The target here is the Sortilin N-terminal domain-containing protein from a Poribacteria bacterium, possibly just one domain of it, and the binder is an 89-residue minibinder.

Target sequence: MIGCRVDKLTPDATWALINADIPTGQYRVPMAEHQGTLYTVSVDEALASEDGGETWNTLGTRPKGTANGLIVTTAIQKHDPKAPVTLYLALQEKGIFRSTDVGQHWTPL
Starting binder: HKMTIQEYIELIEKRLEEAKEKDPEAYKENPKDFYALPKEILDLGTEVDSKFPPGKIRQMVQMVLGASPNERNIKAFLEFLKDIDKLEQ

Computed backbone of the complex, before any changes:
């Protein structure tokens, strides 16, 4: 089997495929949608899918920790067309991290 | 009228400023109690009027402030709110 796929036909199967194909270390991981793109995290990375979760591309290395929330917004910095979104990752007992370069680098707020 | 994000930011900042005026030394000795926001203020995060769904603000309140009120987490939450407020403009 080549690639990673999210099965949206049954709710129970959706996260089983993600856990089998995306190493998350969590029973549930946060997922966000913004303008037709899905975002989530693995144990080490932030990921995006432009095809409804059928394939996932690496955005970058994320801060380590248990992911409790992921929020994606239109970019708060309006002068970089290569960074159209801002990401916020909430980590259990570690606070909120922000990425202004689409998941490549993260800073604590 | 529903509370705006800017009004919510100001409410939290005012609460912290009032606590400093009451006892300027207390925040050094017991930071957790100093940065603890009343539950009523935390619950307002689910009702704050914004272009961003209120459920996400509630998630952040519950994950960051409700379990661990400290200076870092309050500042991070305020920065998040300021970012979200920019998106309403």
């Amino acid at each position: 089997m080549i690639g990673c796929r999210v099965d949206k036909l049954t709710p129970d199967a959706t996260w089983a495929l993600i856990n089998a194909d995306i190493p998350t270390g969590q029973y549930r991981v946060p997922m966000a949608e913004h303008q037709g793109t899905l975002y989530t995290v693995s144990v080490d990375e932030a990921l995006a899918s432009e095809d409804g979760g059928e394939t996932w591309n690496t955005l970058g290395t994320r801060p380590k920790g248990t992911a409790n929330g992921l929020i994606v917004t239109t970019a708060i910095q309006k002068h970089d067309p290569k960074a159209p979104v801002t990401l916020y990752l909430a980590l259990q007992e570690k606070g909120i991290f922000r990425s202004t370069d689409v998941g490549q680098h993260w800073t604590p707020l | 009228h529903k509370m705006t994000i800017q009004e919510y930011i100001e409410l939290i900042e005012k609460r912290l400023e009032e606590a400093k005026e009451k006892d300027p030394e207390a925040y050094k000795e017991n930071p957790k109690d100093f940065y603890a926001l009343p539950k009523e203020i935390l619950d307002l995060g689910t009702e704050v009027d914004s272009k961003f769904p209120p459920g996400k603000i509630r998630q952040m309140v519950q994950m960051v402030l409700g379990a661990s009120p400290n200076e870092r987490n309050i500042k991070a939450f305020l920065e998040f709110l300021k970012d979200i407020d920019k998106l309403e403009q």

The starting design sits with its last two helices, and the loop leading into them, against a mostly greasy patch of the target. In the loop, the binder's F52 packs on the target's T73. On helix 5, M60 covers the target's I71 and I96, M63 lies over N68, G69 and A90, and V64 meets I96. On helix 6, A76 touches I96 and L109, E79 touches L109, and F80 sits on I71 and Y88. D83 is the polar anchor, with a hydrogen bond to Y88 and a salt bridge to R98, and L87 finishes the row on T74 and I76.

Everything below, poses and changes in binding alike, comes from a computational model judging predicted interfaces; nothing is measured, and whether any of these designs really binds is unknown. Each mutant is built on the baseline, meaning the best design so far, and its edits are kept only if it is predicted to beat that baseline.

The first mutant carries F52->M, M63->Y, F77->K and D83->E. F52, M63 and D83 make the contacts just described, while F77, on helix 6, only grazes the target's I96. Scoring of this four-edit mutant against the target places it far below the baseline, so the starting design stays. The model gives no pose worth trusting, so there are no new contacts to read. A lysine at 77 puts a charge near greasy I96, which may hurt, but with four edits at once the blame can't be assigned.

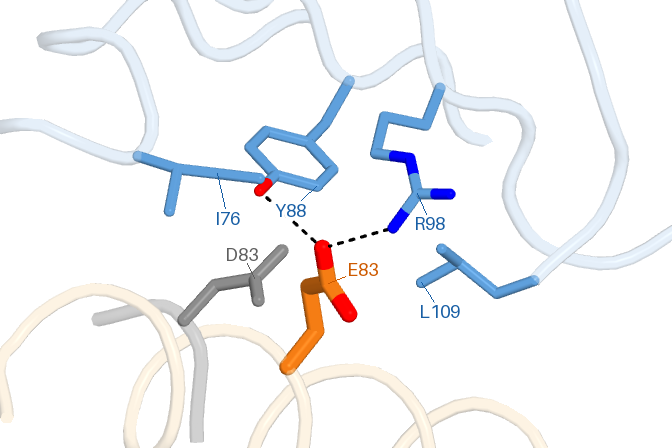
Close-up of D83->E, with the old side chain in gray, the new one in orange and the target's I76, Y88, R98 and L109 in blue. In every panel, a dashed line is a polar contact in that particular model; some don't hold up in repeat predictions, and the text doesn't count them.

Next up is K56->L with A76->K, E79->R and F80->G. K56, on helix 5, just grazes the target's I71; A76 packs on I96 and L109, E79 on L109, and F80 on I71 and Y88. For this variant, the predicted strength of binding shrinks, and the baseline is unchanged. The binder settles into a different pose: L56 packs on I71 and Y88, K76 keeps only L109, R79 finds nothing steady, and G80 merely grazes L109. Glycine has no side chain to replace the phenylalanine's greasy surface, which probably costs something, though the edits aren't separated.

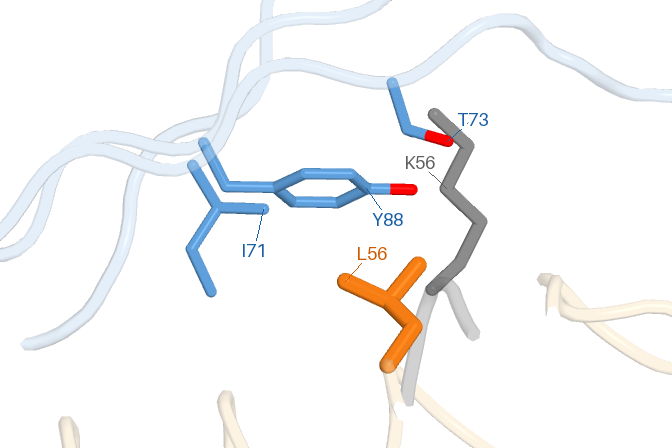
Close-up of K56->L, the old binder laid onto the new pose, with the target's I71, T73 and Y88.

A76->V is a single edit, at the helix 6 alanine that packs on the target's I96 and L109. Now, when it comes to A76->V, predicted binding to the target gets worse, and the baseline stays put. V76 keeps I96 but loses L109. Nearby, the binder's E79 also lets go of L109 and D83 drops I76, while F80 picks up I96 and I84 picks up Y88. The likely reading is that valine is a bit too bulky for this spot.

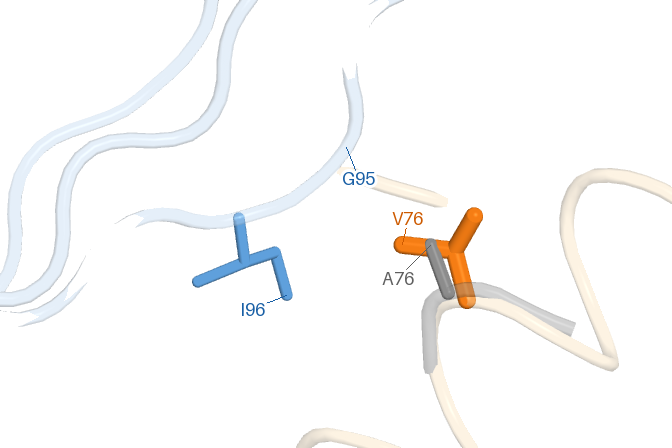
Close-up of A76->V, the old binder laid onto the new pose, with the target's G95 and I96.

F77->V is also a lone edit, at the helix 6 phenylalanine that only grazes the target's I96. The predicted effect of F77->V on binding is roughly neutral, so it isn't carried forward. V77 still only grazes I96. Around it, F80 gains I96, M63 gives up G69 and A90, and the binder's K51 ends up near the target's K78, a like charge. Position 77 touches so little that trimming its side chain probably matters little.

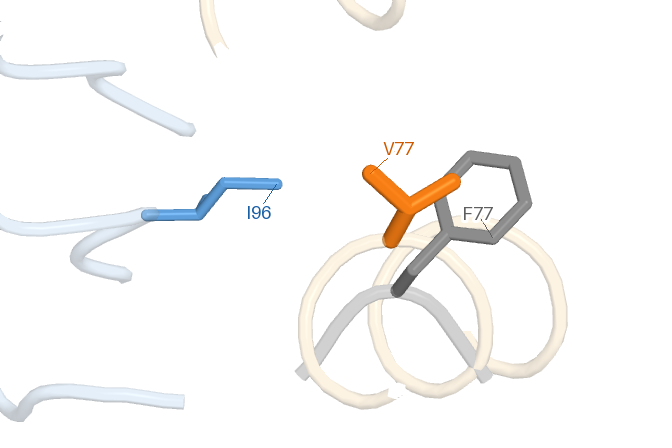
Close-up of F77->V, with the target's I96.

Now D83->E by itself, at the acid that packs on the target's I76 and Y88, hydrogen-bonds Y88 and pairs with R98. Scoring of D83->E against the target places it about level with the baseline, which therefore stands. E83 keeps the hydrogen bond and the salt bridge but loses I76. The pose shifts too: K56 now packs on T14 and hydrogen-bonds the backbone of M31 and L70, while M63 loses G69. Keeping the negative charge opposite R98 is the likely reason little changes.

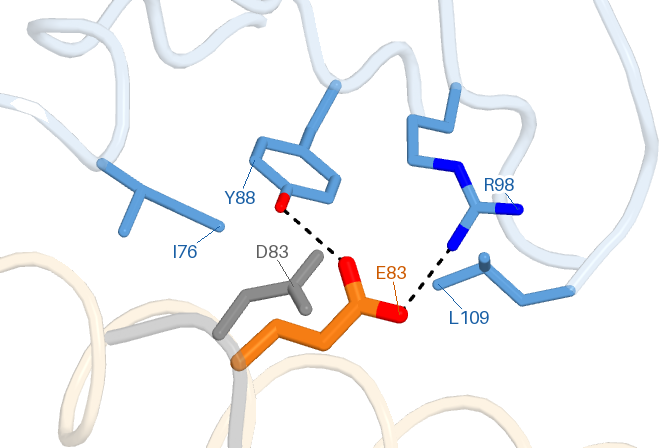
Close-up of D83->E, with the target's I76, Y88, R98 and L109.

This mutant pairs E79->D with F80->S. Both sit on helix 6, E79 against the target's L109 and F80 on I71 and Y88. For the pair, the predicted strength of binding shrinks drastically, and the baseline holds. No reliable pose comes out, so the new contacts are unknown. Serine is small and polar where phenylalanine was large and greasy, which plausibly hurts, but the aspartate came along and can't be ruled out.

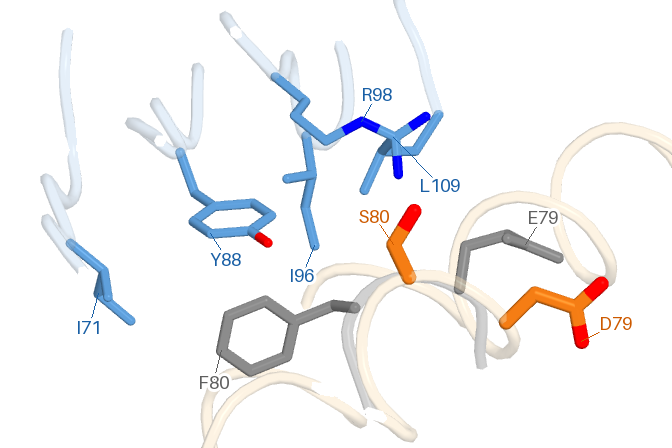
Close-up of F80->S and E79->D, the variant laid onto the earlier design's pose, with the target's I71, Y88, I96, R98 and L109.

Over to the loop for F52->Y, a single edit at the phenylalanine that packs on the target's T73. Now, when it comes to F52->Y, predicted binding to the target gets better, so Y52 joins the baseline. Y52 still packs on T73 and adds a hydrogen bond to the backbone of T74. Tyrosine is essentially phenylalanine plus a hydroxyl, so the extra polar contact is the natural explanation.

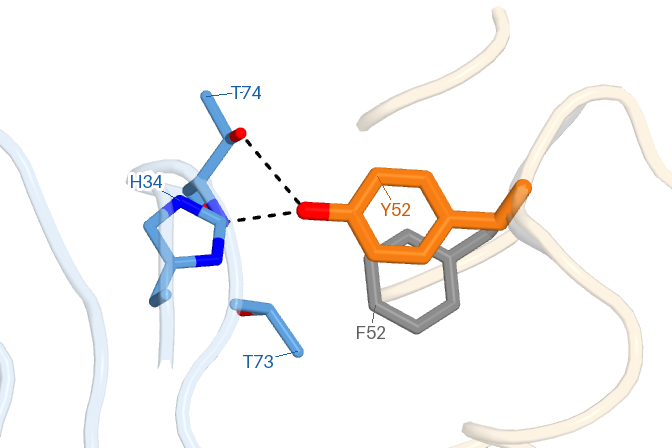
Close-up of F52->Y, the old binder laid onto the new pose, with the target's H34, T73 and T74.

On the Y52 baseline, the edits are M63->S, G66->D, R72->D and F80->L. M63 now packs on the target's G69, I71 and A90, R72 lies along K94 and G95, F80 packs on Y88, and G66 has no steady contact. The predicted effect of this combination on binding is strongly detrimental, and the baseline remains. S63 only grazes N68 and A90, D66 grazes N68 and E93, D72 touches nothing steady, and L80 packs on Y88 and I96. In a shifted pose, K56 loses its hydrogen bond to the backbone of V72, A76 loses I96, and Q59 trades I71 for W15 and G69, which M60 also reaches. D66 beside the target's E93 puts two negative charges close together, one possible cost among four edits.

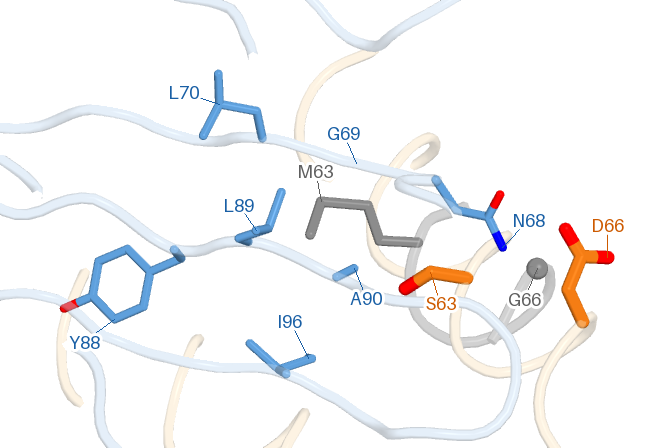
Close-up of M63->S and G66->D, with the target's N68, G69, L70, Y88, L89, A90 and I96.

F77->Y goes back to helix 6, where F77 has no steady contact in the current baseline. Scoring of F77->Y against the target places it about level with the baseline, so the phenylalanine stays. Y77 makes no steady contact either. A hydroxyl added away from the target has little to act on, which fits the result.

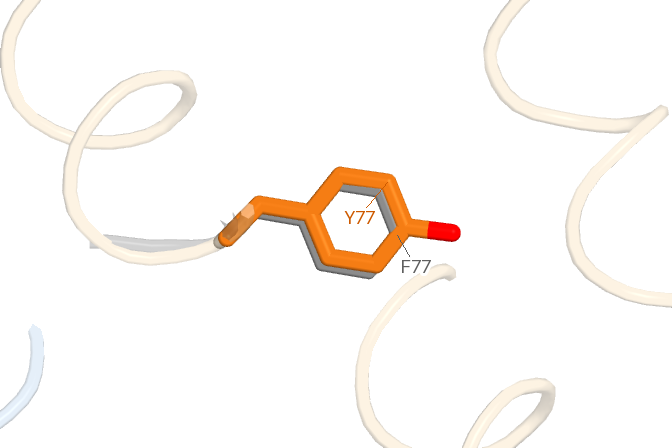
Close-up of F77->Y, with no target residue close enough to be drawn.

M60->L is a lone edit on helix 5, at the methionine packing on the target's I71 and Y88. For the M60->L variant, the predicted strength of binding shrinks by a large margin, and M60 is retained. L60 packs on I71 and I96 but no longer on Y88. The pose shifts, and K56 loses its hydrogen bond to the backbone of V72 while Q59 loses I71. Leucine is greasy too but shorter, so reach may be the issue, though the drop looks bigger than these contacts alone explain.

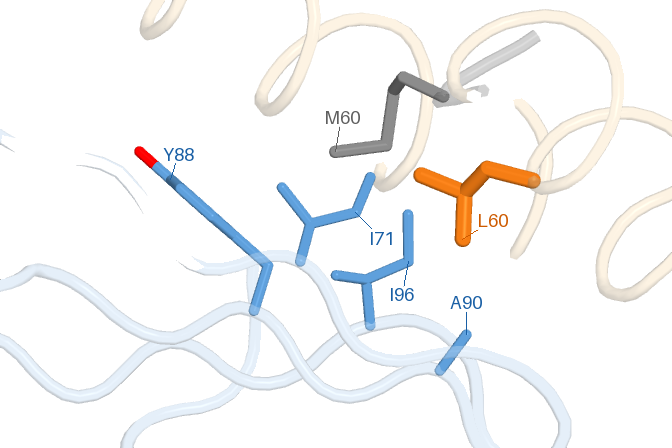
Close-up of M60->L, with the target's I71, Y88, A90 and I96.

Here four edits land together: Y52->P, K56->Q, F80->Y and D83->S. Y52 packs on the target's T73 and hydrogen-bonds the backbone of T74, K56 hydrogen-bonds the backbone of V72, F80 packs on Y88, and D83 holds Y88 and R98 while touching I76. Now, when it comes to this set, predicted binding to the target gets much worse, and the baseline is untouched. There is no dependable pose to inspect. Serine has no charge to pair with R98, a likely loss, but not one that can be separated from the other three.

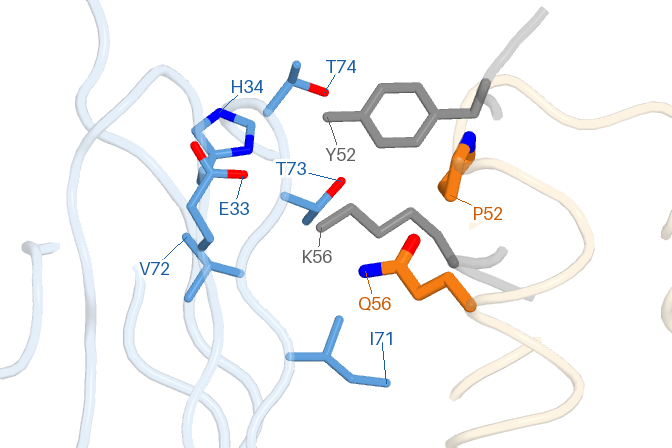
Close-up of K56->Q and Y52->P, with the target's E33, H34, I71, V72, T73 and T74.

D83->E gets a run of its own on the Y52 baseline, where D83 packs on the target's I76, Y88 and R98, hydrogen-bonds Y88 and pairs with R98. The predicted effect of D83->E on binding is strongly detrimental here, so aspartate stays. E83 keeps everything except I76. The pose shifts: M60 loses Y88, while K56 gains I71, M63 gains N68 and the binder's S68 packs on E93. These contacts don't explain so large a fall, especially as the same edit is about neutral with F52 in the loop. Its effect seems to depend on the background.

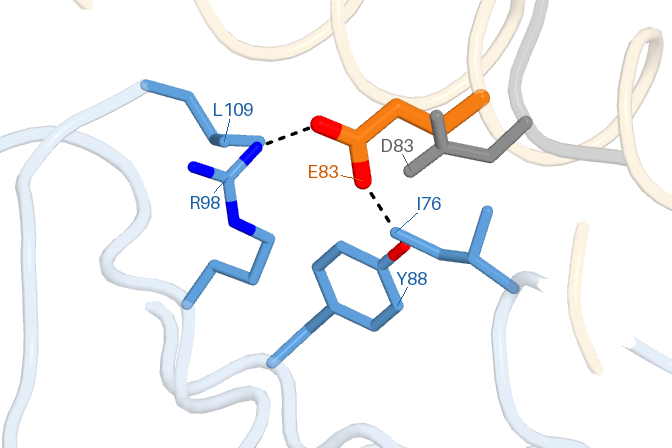
Close-up of D83->E on the Y52 baseline, with the target's I76, Y88, R98 and L109.

This one combines Y52->H, K56->P, M60->P and D83->E. The old residues hold T73 and T74 (Y52), the backbone of V72 (K56), I71 and Y88 (M60), and I76, Y88 and R98 (D83). Scoring of this mutant against the target places it far below the baseline, which is kept. H52 only grazes T73, P56 touches nothing steady, P60 keeps I71 alone, and E83 holds Y88 and R98. F80 gains I96, but M63 loses I71 and E79 loses L109. Proline has no polar side chain to replace K56's hydrogen bond, probably part of the damage, with the shares unknown.

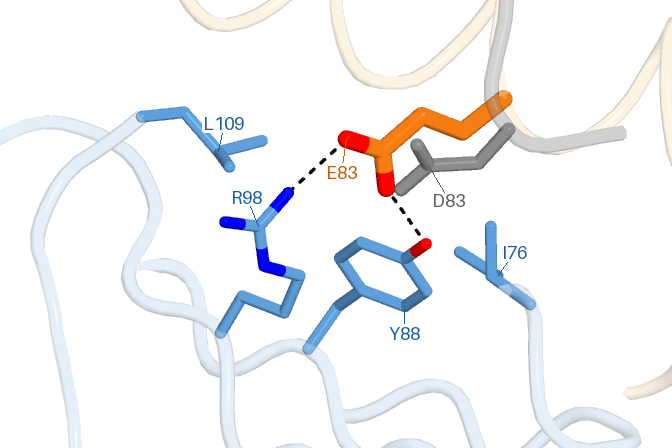
Close-up of D83->E in the four-edit mutant, with the target's I76, Y88, R98 and L109.

Another four-edit mutant: P53->Y, M63->A, A76->S and E79->A. P53, in the loop, has no steady contact; M63 packs on the target's G69, I71 and A90, A76 on I96 and L109, and E79 on L109. For this variant, the predicted strength of binding grows, and all four edits enter the baseline. Y53 packs on T73 and hydrogen-bonds T74. A63 keeps only N68, A79 still packs on L109, and S76 touches G95, I96 and L109 with a hydrogen bond to the backbone of I96. K56 also gains I71, Q59 gains T14, and N70 hydrogen-bonds the backbone of E93. The new polar contacts from Y53 and S76 may well outweigh what M63 gives up, but no edit here is tested alone.

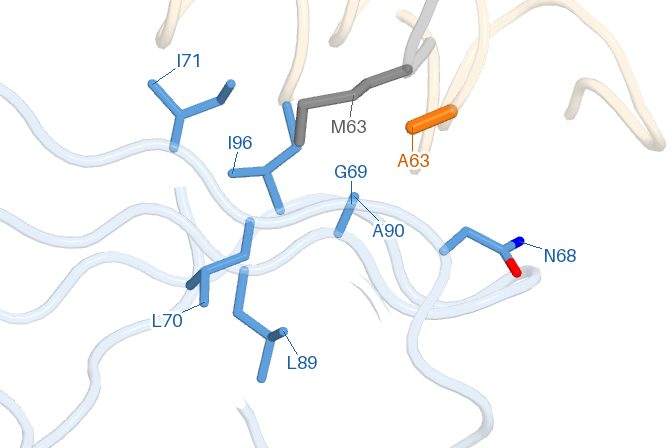
Close-up of M63->A, with the target's N68, G69, L70, I71, L89, A90 and I96.

P54->L and I74->V come as a pair, at the start of helix 5 and on helix 6. Neither old residue has a steady contact with the target. Now, when it comes to this pair, predicted binding to the target gets better, and both edits are carried forward. L54 and V74 don't touch the target either. What moves is the loop: Y52 now packs on I76 and Q77, and Y53 swaps its T73 and T74 contacts for a hydrogen bond to the backbone of I76. R58 loses a salt bridge with D12. Any benefit is presumably indirect, and the contacts don't show which edit brings it.

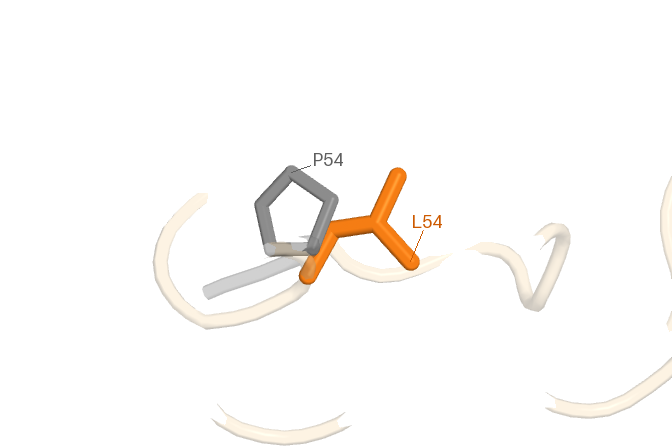
Close-up of P54->L, with no target residue close enough to be drawn.

On that baseline sit N73->Q, S76->L, F77->W and A79->V, all on helix 6. N73 grazes the target's L91, E93, K94 and G95, S76 has the I96 backbone hydrogen bond plus packing on G95, I96 and L109, F77 grazes I96, and A79 packs on L109. The predicted effect of this set on binding is strongly detrimental, and none of it is kept. No trustworthy pose emerges. Leucine is larger than serine and can't make its hydrogen bond, a plausible cost, though three other edits share the blame.

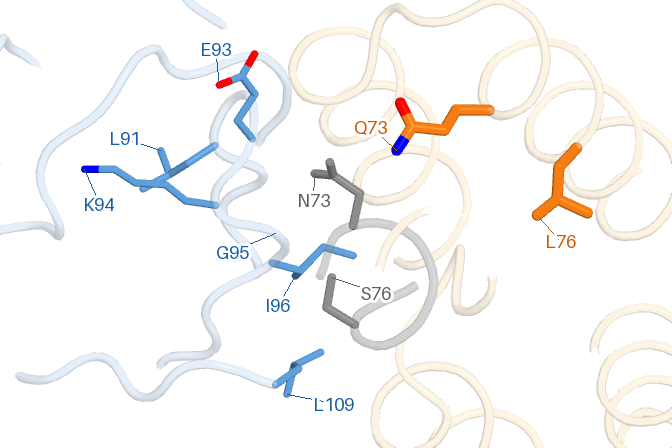
Close-up of S76->L and N73->Q, the variant laid onto the earlier design's pose, with the target's L91, E93, K94, G95, I96 and L109.

That leaves the baseline with P54->L and I74->V as the best design overall. It differs from the start by F52->Y, P53->Y, P54->L, M63->A, I74->V, A76->S and E79->A, and is predicted to bind far better.

Final binder: HKMTIQEYIELIEKRLEEAKEKDPEAYKENPKDFYALPKEILDLGTEVDSKYYLGKIRQMVQAVLGASPNERNVKSFLAFLKDIDKLEQ

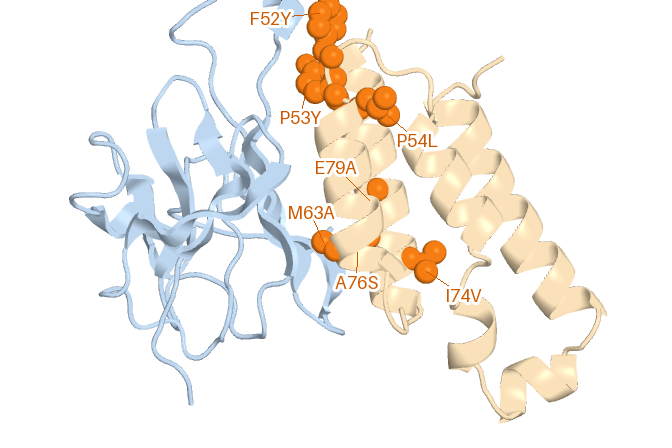
The whole final complex, target in pale blue and binder in pale orange, with the side chains that differ from the start as orange spheres.

So what does this target want? The predictions favor a greasy core on I71, Y88 and I96, filled by M60 and F80. Methionine at 60 has the cleanest support, since leucine alone costs a lot. Every mutant that replaces F80 falls, but always with other edits, so a large aromatic there is a sensible bet rather than an isolated result.

Around that core, they favor well-placed polar groups. Keep an acid at 83 for Y88 and R98, preferably aspartate, because glutamate ranges from neutral to very costly. Keep lysine at 56, which reaches the backbone of V72; its replacements all fail, though only in company. In the loop, tyrosine at 52 beats phenylalanine on its own, and tyrosine at 53 arrives in a winning group.

Where helix 6 runs past I96 and L109, stay small: valine at 76 hurts by itself, while serine at 76 and alanine at 79 sit in the best design. Alanine at 63 is tolerated there too. Position 77 hardly matters for valine or tyrosine, so it's a poor place to look for gains. The things to avoid are bulk at 76, a shortened side chain at 60, and swapping out several contact residues at once, which often loses the predicted pose altogether.